# A nanobody against a Panagrolaimus transthyretin-like protein

The target was a transthyretin-like family protein from Panagrolaimus, possibly just one domain of it.

Target sequence: MFGFSTAGLLSRTQSTAIRGSVICGGKRFGTVRLELWDKDRTDPDDLMMKPVKISYGDTFTLEGKENELTTIDPELRIIHNCGYENERCLKKSIVLISDEYVTDGPIPKKLFRAGTIDLRKMKSTDTKECN

Starting nanobody, numbered sequentially along the chain: QVQLVESGGGSVQAGGSLRLSCAASGNIYSIDVMGWFRQGPGKEREGVASINTRDGSTYYTDSVKGRFTISQDNAKNTIYLQMNSLKPEDTAMYFCAGRRGPGYGLEAPVLYDYWGRGTQVTVSS

Co-folded model of the target and the binder:
């Protein structure tokens, strides 16, 4: 059986890259956690890169990769409390990364320039990360 | 605007050493990461080494670890690549590059904002 040549499947690496900044309109100070995921994944082992924290207004540039046979559907998940500072649980907002920014290979060849992402203008959903 | 100028390329026999320099000028306060990339004949540009100019952290591609060392001289706004134990497969055009914003690891060329014109390194067997 040739079915455990995981090296061949690992050679089917896909990657993406995104640059931008995150603000919470009207607030000067705060931090967010940035996570790069293939859509619908929830297992931490499926993260496309090690999560990072940034302050409001900082420029971020992220790249990540995943071994997957089908084309990945990458998204940036922003874990934050913008507009919900008195609530126990953090919120998640999502920036979709279109397929044109997916590279077939471990090194991204296109950078999605997302610009300034204002969390006040985005939909936010609850996470299970609570005090 | 930022200008990056490489120097120190040349020809050397296998096992030899070269030291590349990259001098930065212009609005250098916008640069948070600098790095060296290389492009061999018929190949895509690949990362070799990078340095976070703020905290001094360094990163290397696997094929050069233990042989190449990236360093910086902030007084001269210059980074260096010391290349020891050179091999024929190290033959390439070497480019200095810089980018804005914090970086994490050895990052893809598309993430870099400023580029030098390159300096040729040729390693003969």
């Amino acid at each position: 059986m040739f079915g455990f040549s995981t090296a061949g499947l690992l050679s089917r690496t896909q990657s993406t890259a995104i640059r931008g900044s995150v603000i919470c309109g009207g607030k000067r100070f705060g931090t967010v956690r940035l996570e790069l995921w293939d859509k619908d994944r929830t297992d931490p082992d499926d993260l496309m890169m090690k999560p990072v924290k940034i302050s409001y207004g900082d420029t971020f540039t992220l790249e990540g990769k995943e071994n997957e046979l089908t084309t990945i559907d990458p998204e940036l998940r922003i874990i934050h409390n913008c507009g919900y500072e008195n609530e126990r649980c953090l919120k998640k907002s999502i920036v979709l990364i279109s397929d044109e920014y997916v590279t077939d290979g471990p090194i991204p060849k296109k950078l999605f320039r997302a610009g300034t992402i204002d969390l006040r203008k985005m939909k936010s959903t609850d996470t299970k990360e609570c005090n | 605007q930022v200008q990056l100028v490489e120097s120190g390329g040349g020809s050397v026999q296998a096992g030899g050493s070269l030291r590349l320099s990259c001098a930065a000028s212009g609005n250098i306060y916008s640069i948070d990461v600098m790095g060296w990339f290389r492009q061999g004949p018929g190949k895509e540009r690949e990362g070799v080494a990078s340095i976070n100019t703020r905290d001094g952290s360094t990163y290397y591609t696997d094929s050069v670890k233990g042989r190449f060392t990236i360093s910086q001289d902030n007084a001269k706004n210059t980074i260096y690549l010391q290349m020891n134990s050179l091999k024929p497969e190290d033959t390439a055009m070497y480019f200095c590059a810089g980018r804005r914003g914090p970086g994490y690891g050895l990052e893809a060329p598309v993430l870099y904002d400023y580029w030098g014109r390159g300096t040729q390194v040729t390693v003969s067997s």

All structures here were modeled, so every effect on binding is a prediction rather than a measurement.

## 1. V110→I

Carrying V110→I, the modeled complex appeared as stable as the starting one. In the binder's CDR3 loop, valine had rested against target K109 and K110. The slightly larger isoleucine only grazed target P108, K109 and L111, and we kept valine.

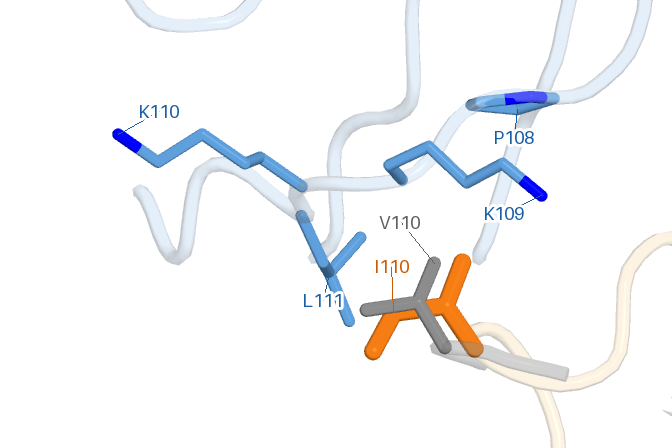
V110→I beside target P108, K109, K110 and L111, with the old side chain gray, the new one orange and target residues blue. Here and below, any dashes link polar atoms that lie close in one sampled model; the discussion ignores those that don't recur across predictions.

## 2. E107→K

Predicted binding held with E107→K. Both side chains lay against target E63, and binder V110 and L111 picked up some packing. Reversing the charge beside an acid might have helped, but no salt bridge appeared. The parent, our best design so far, stayed.

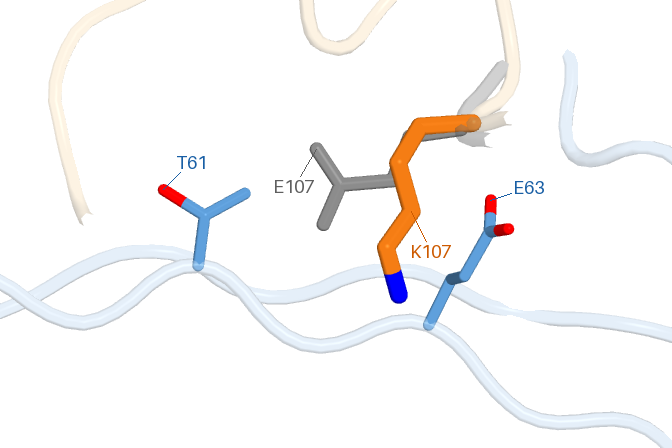
E107→K near target T61 and E63.

## 3. V110→Y

For binding, V110→Y was predicted to make the nanobody inferior to the parent. Valine's contacts with target K109 and K110 gave way to a complex that could not be modeled reliably. Perhaps a site that accepted isoleucine had no room for a ring.

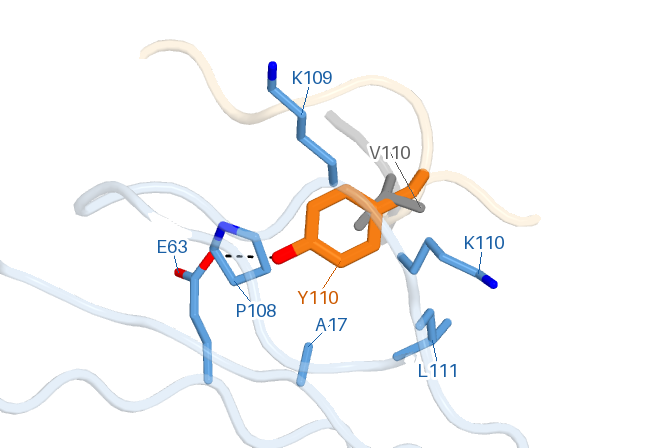
V110→Y with target P108, K109, K110 and L111.

## 4. Y104→T

Once Y104→T was in the sequence, predicted affinity was much higher. Tyrosine had leaned on target V52. Threonine instead met target M49, paired its backbone with T61 and hydrogen-bonded to the E63 backbone.

Binder G101 and P102 also gained backbone hydrogen bonds to target T61, while binder E107 and A108 let go of E63. The loop seemed to have resettled along the target strand, where backbone pairing could hold it in register. This mutant became the parent.

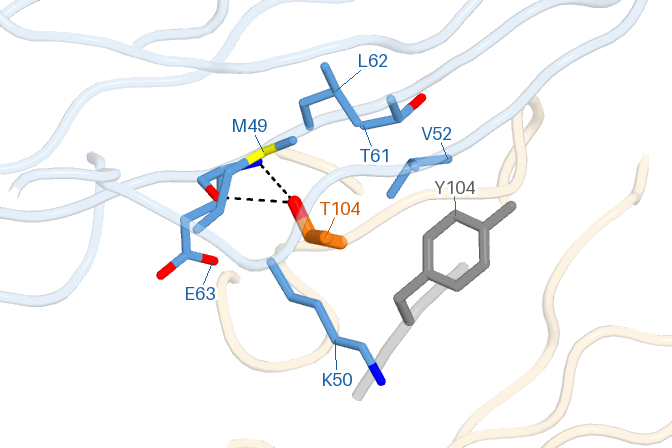
Y104→T among target M49, V52, T61 and E63.

## 5. D113→E

The D113→E mutant was expected to bind more weakly than the parent. At this CDR3 position, aspartate had formed salt bridges with target R19 and R113, but glutamate reached only R19. Binder G101 and P102 also lost their bonds to target T61. The charge was the same, so the extra length was the likely problem.

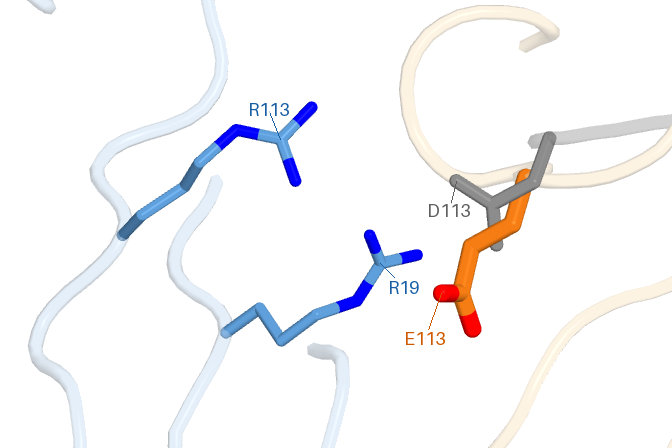
D113→E with target R19 and R113.

## 6. L111→P

Carrying L111→P, the modeled complex appeared far less stable than the parent's. The binder's leucine had hydrogen-bonded through its backbone to target R19 and nestled against target T61, E63 and L111. Proline yielded no trustworthy placement, possibly because its ring restricts the backbone and removes the amide hydrogen.

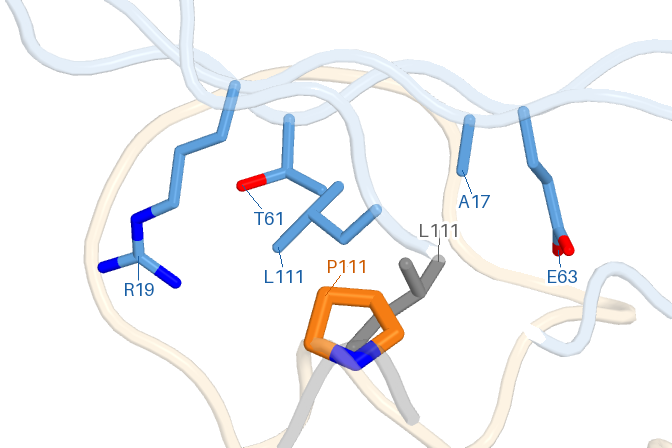
L111→P near target R19, T61, E63 and L111.

## 7. E107→F

Predicted binding improved with E107→F. In this parent, glutamate had touched target I107, whereas phenylalanine made no lasting contact, so the contacts did not explain the gain. Removing an acid alone seemed insufficient, since lysine had been neutral in the earlier background. We carried F107 forward.

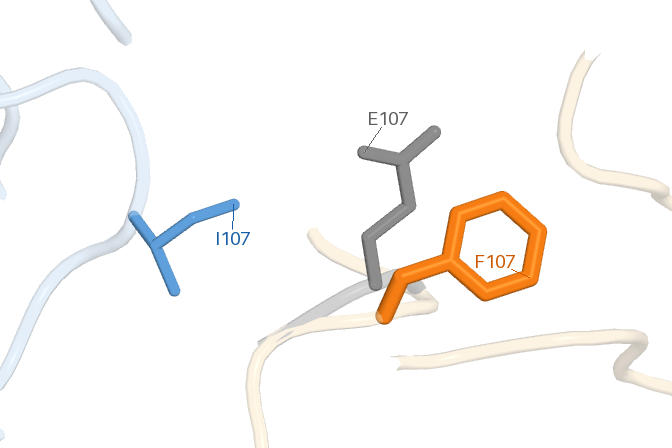
E107→F near target I107.

## 8. R99→S

For binding, R99→S was predicted to leave the nanobody far inferior to the parent. This CDR3 arginine had packed against target T61, despite lying near the like-charged R19. Serine hardly reached either, and binder T104 lost its hold on target M49, T61 and E63. New backbone bonds from binder F107 and A108 to E63 did not compensate. The long side chain had probably braced the loop.

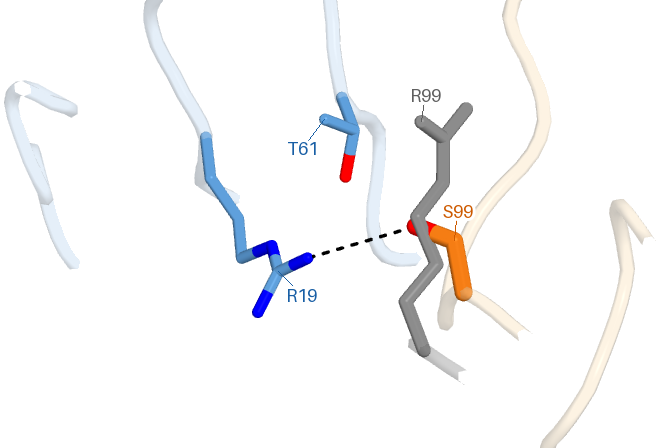
R99→S beside target R19 and T61.

## 9. T104→V

Once T104→V was in place, predicted affinity was much lower. Threonine's contacts with target M49, T61 and E63 vanished, and valine found no steady replacement. Binder R99 and P102 also lost their contacts with T61, while binder L106 moved against T61 and E63. Valine resembles threonine with a methyl replacing the hydroxyl, which suggested that a polar group mattered here.

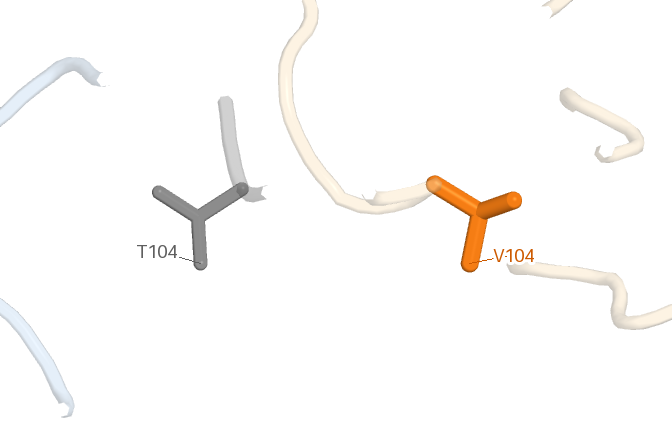
T104→V, with the old binder laid onto the new pose and no target residue close enough to draw.

## 10. L106→Y

The L106→Y mutant was expected to bind more strongly than the parent. Both leucine and tyrosine merely brushed target E63, leaving the gain unexplained by contacts. An effect on the shape of CDR3 was one possibility. Y106 joined T104 and F107 in the new parent.

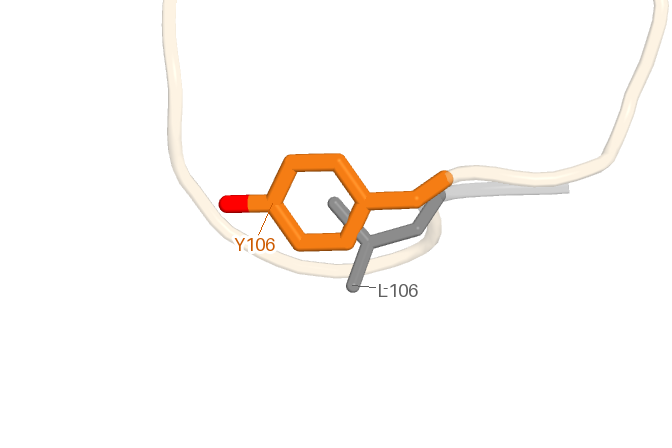
L106→Y, with no target residue near enough to draw.

## 11. G101→R

Carrying G101→R, the modeled complex appeared much less stable than the parent's. Glycine's backbone had hydrogen-bonded to target T61. Arginine lost that bond and lay against target T59 and R19, bringing positive charges together, while binder R99 and R100 lost their packing. Both crowding and repulsion may have contributed.

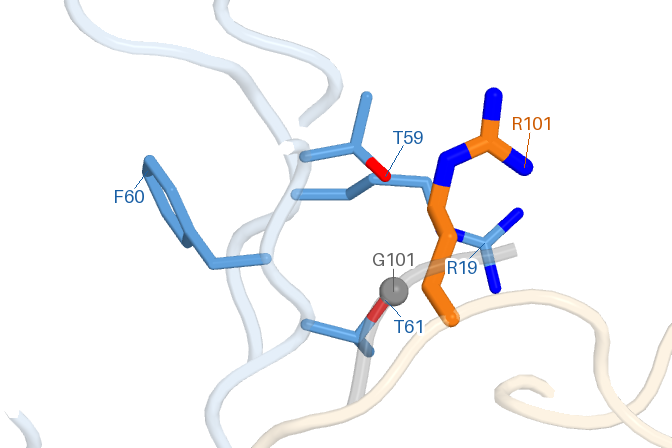
G101→R among target R19, T59, F60 and T61.

## 12. P102→R

Predicted binding held with P102→R. Arginine preserved proline's backbone pairing with target T61, extended it to T59 and made a salt bridge with D58. However, binder G101 lost its bond to T61, and binder R100 traded packing on target T59 for a backbone bond to R19. Gains and losses apparently canceled, and proline stayed.

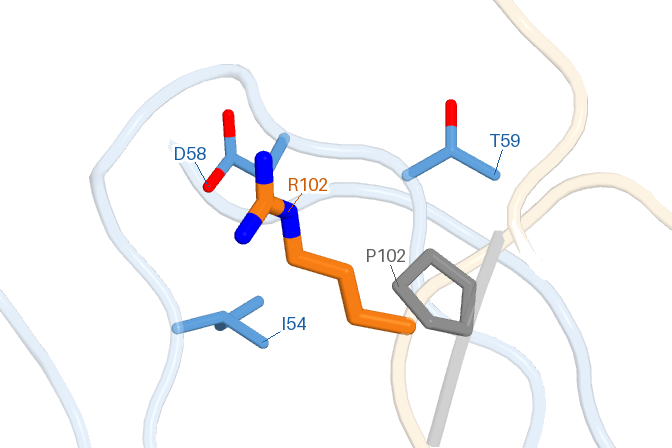
P102→R near target I54, D58 and T59.

## 13. L111→N

For binding, L111→N put the nanobody on par with the parent in the predictions. Asparagine retained leucine's backbone bond to target R19 and its packing against T61, and added a hydrogen bond to E63. A hydrophobic side chain thus seemed optional, provided the backbone could stay put. We kept leucine.

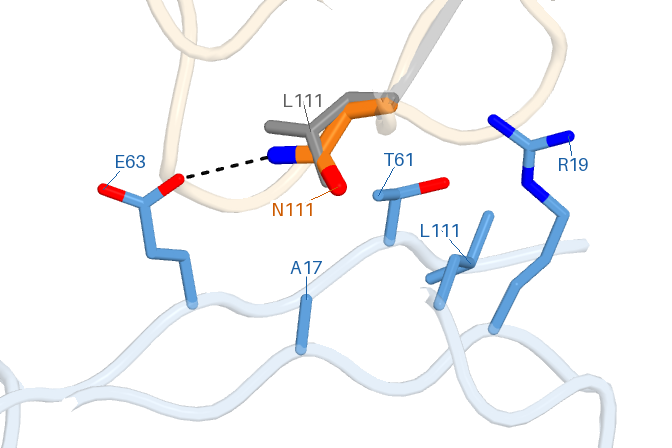
L111→N beside target R19, T61 and E63.

## 14. L111→R

Once L111→R was introduced, predicted affinity was far lower. Where leucine had engaged target R19 and T61, arginine gave no dependable model of the complex. Since neutral, compact asparagine had been tolerated, the likely culprits were length and a positive charge near R19.

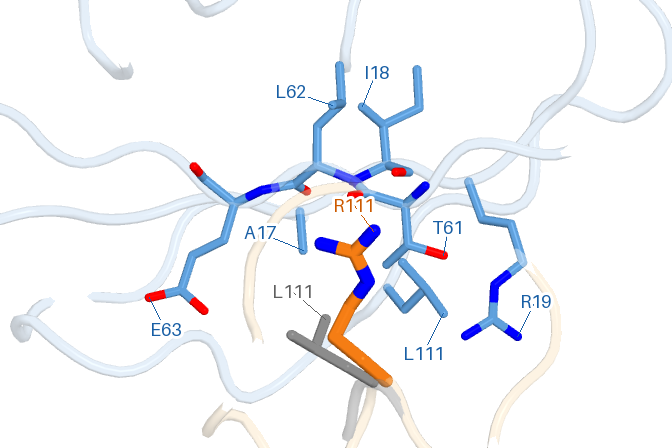
L111→R laid onto the earlier design's pose, near target R19, T61 and E63.

## 15. T104→H

The T104→H mutant was expected to bind about as well as the parent. Histidine kept threonine's contacts with target M49, T61 and E63 and added backbone pairing with E63, while binder V110 lost touch with target L111. Another polar side chain could apparently serve, but threonine remained.

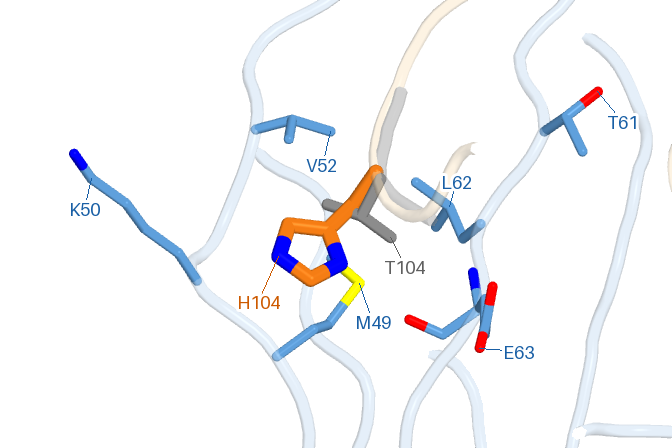
T104→H among target M49, T61 and E63.

## 16. T104→Y

Carrying T104→Y, the modeled complex appeared as stable as the parent's, so we kept threonine. Tyrosine lay against target M49 and K50 and paired its backbone with T61 and E63, preserving threonine's register.

Remember that replacing this same tyrosine had earlier brought a large predicted gain. The binder now carried Y106 and F107, which may have helped the loop adopt this arrangement with either residue. A substitution's value evidently depended on its neighbors.

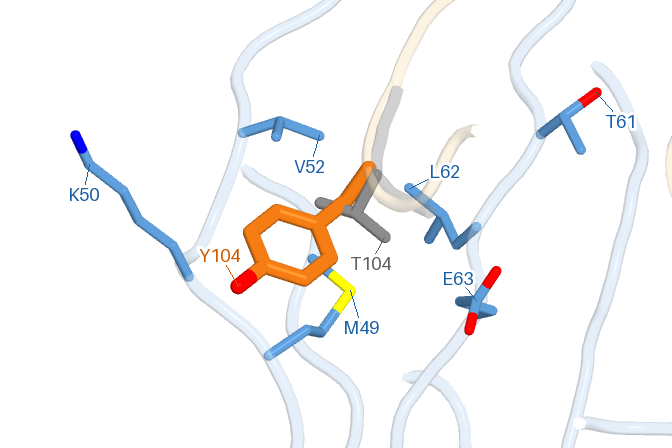
T104→Y among target M49, K50, T61 and E63.

## What the predictions favored

The best design overall carried Y104→T + L106→Y + E107→F. It had a confidently modeled interface and was predicted to bind far better than the starting nanobody.

Final sequence: QVQLVESGGGSVQAGGSLRLSCAASGNIYSIDVMGWFRQGPGKEREGVASINTRDGSTYYTDSVKGRFTISQDNAKNTIYLQMNSLKPEDTAMYFCAGRRGPGTGYFAPVLYDYWGRGTQVTVSS

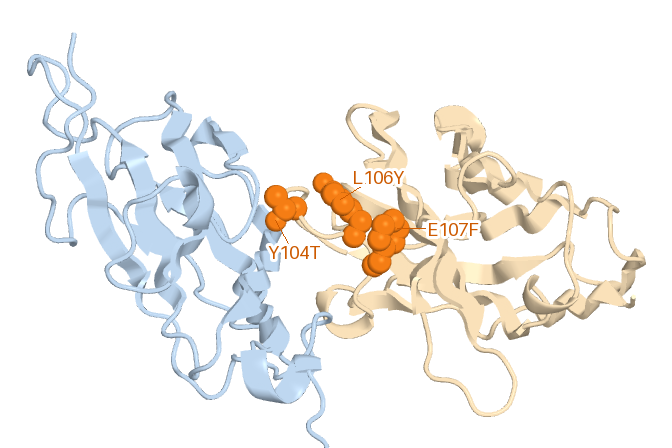
The final complex, with the target pale blue, the binder pale orange and side chains changed from the start as orange spheres.

Above all, the predictions favored a CDR3 backbone laid along the target strand at T61 and E63, bonded through binder positions 100, 101, 102 and 104. That arrangement went with a long arginine at 99, glycine at 101, and proline or arginine at 102. Position 104 suited side chains able to hydrogen-bond: threonine, or histidine and tyrosine in the final background. Aromatics at 106 and 107 helped, though not through clear contacts.

Around that core, the models favored a compact aliphatic residue at binder 110 near target K109, leucine or asparagine at binder 111 with its backbone bonded to target R19, and a short aspartate at 113 bridging target R19 and R113. The framework's E44 paired with target K109 but was never varied.

The predictions argued against shortening binder R99 to serine, lengthening D113, and placing valine at 104, tyrosine at 110 or proline at 111. They also disfavored arginine at binder 101 or 111, both close to the target's positively charged R19.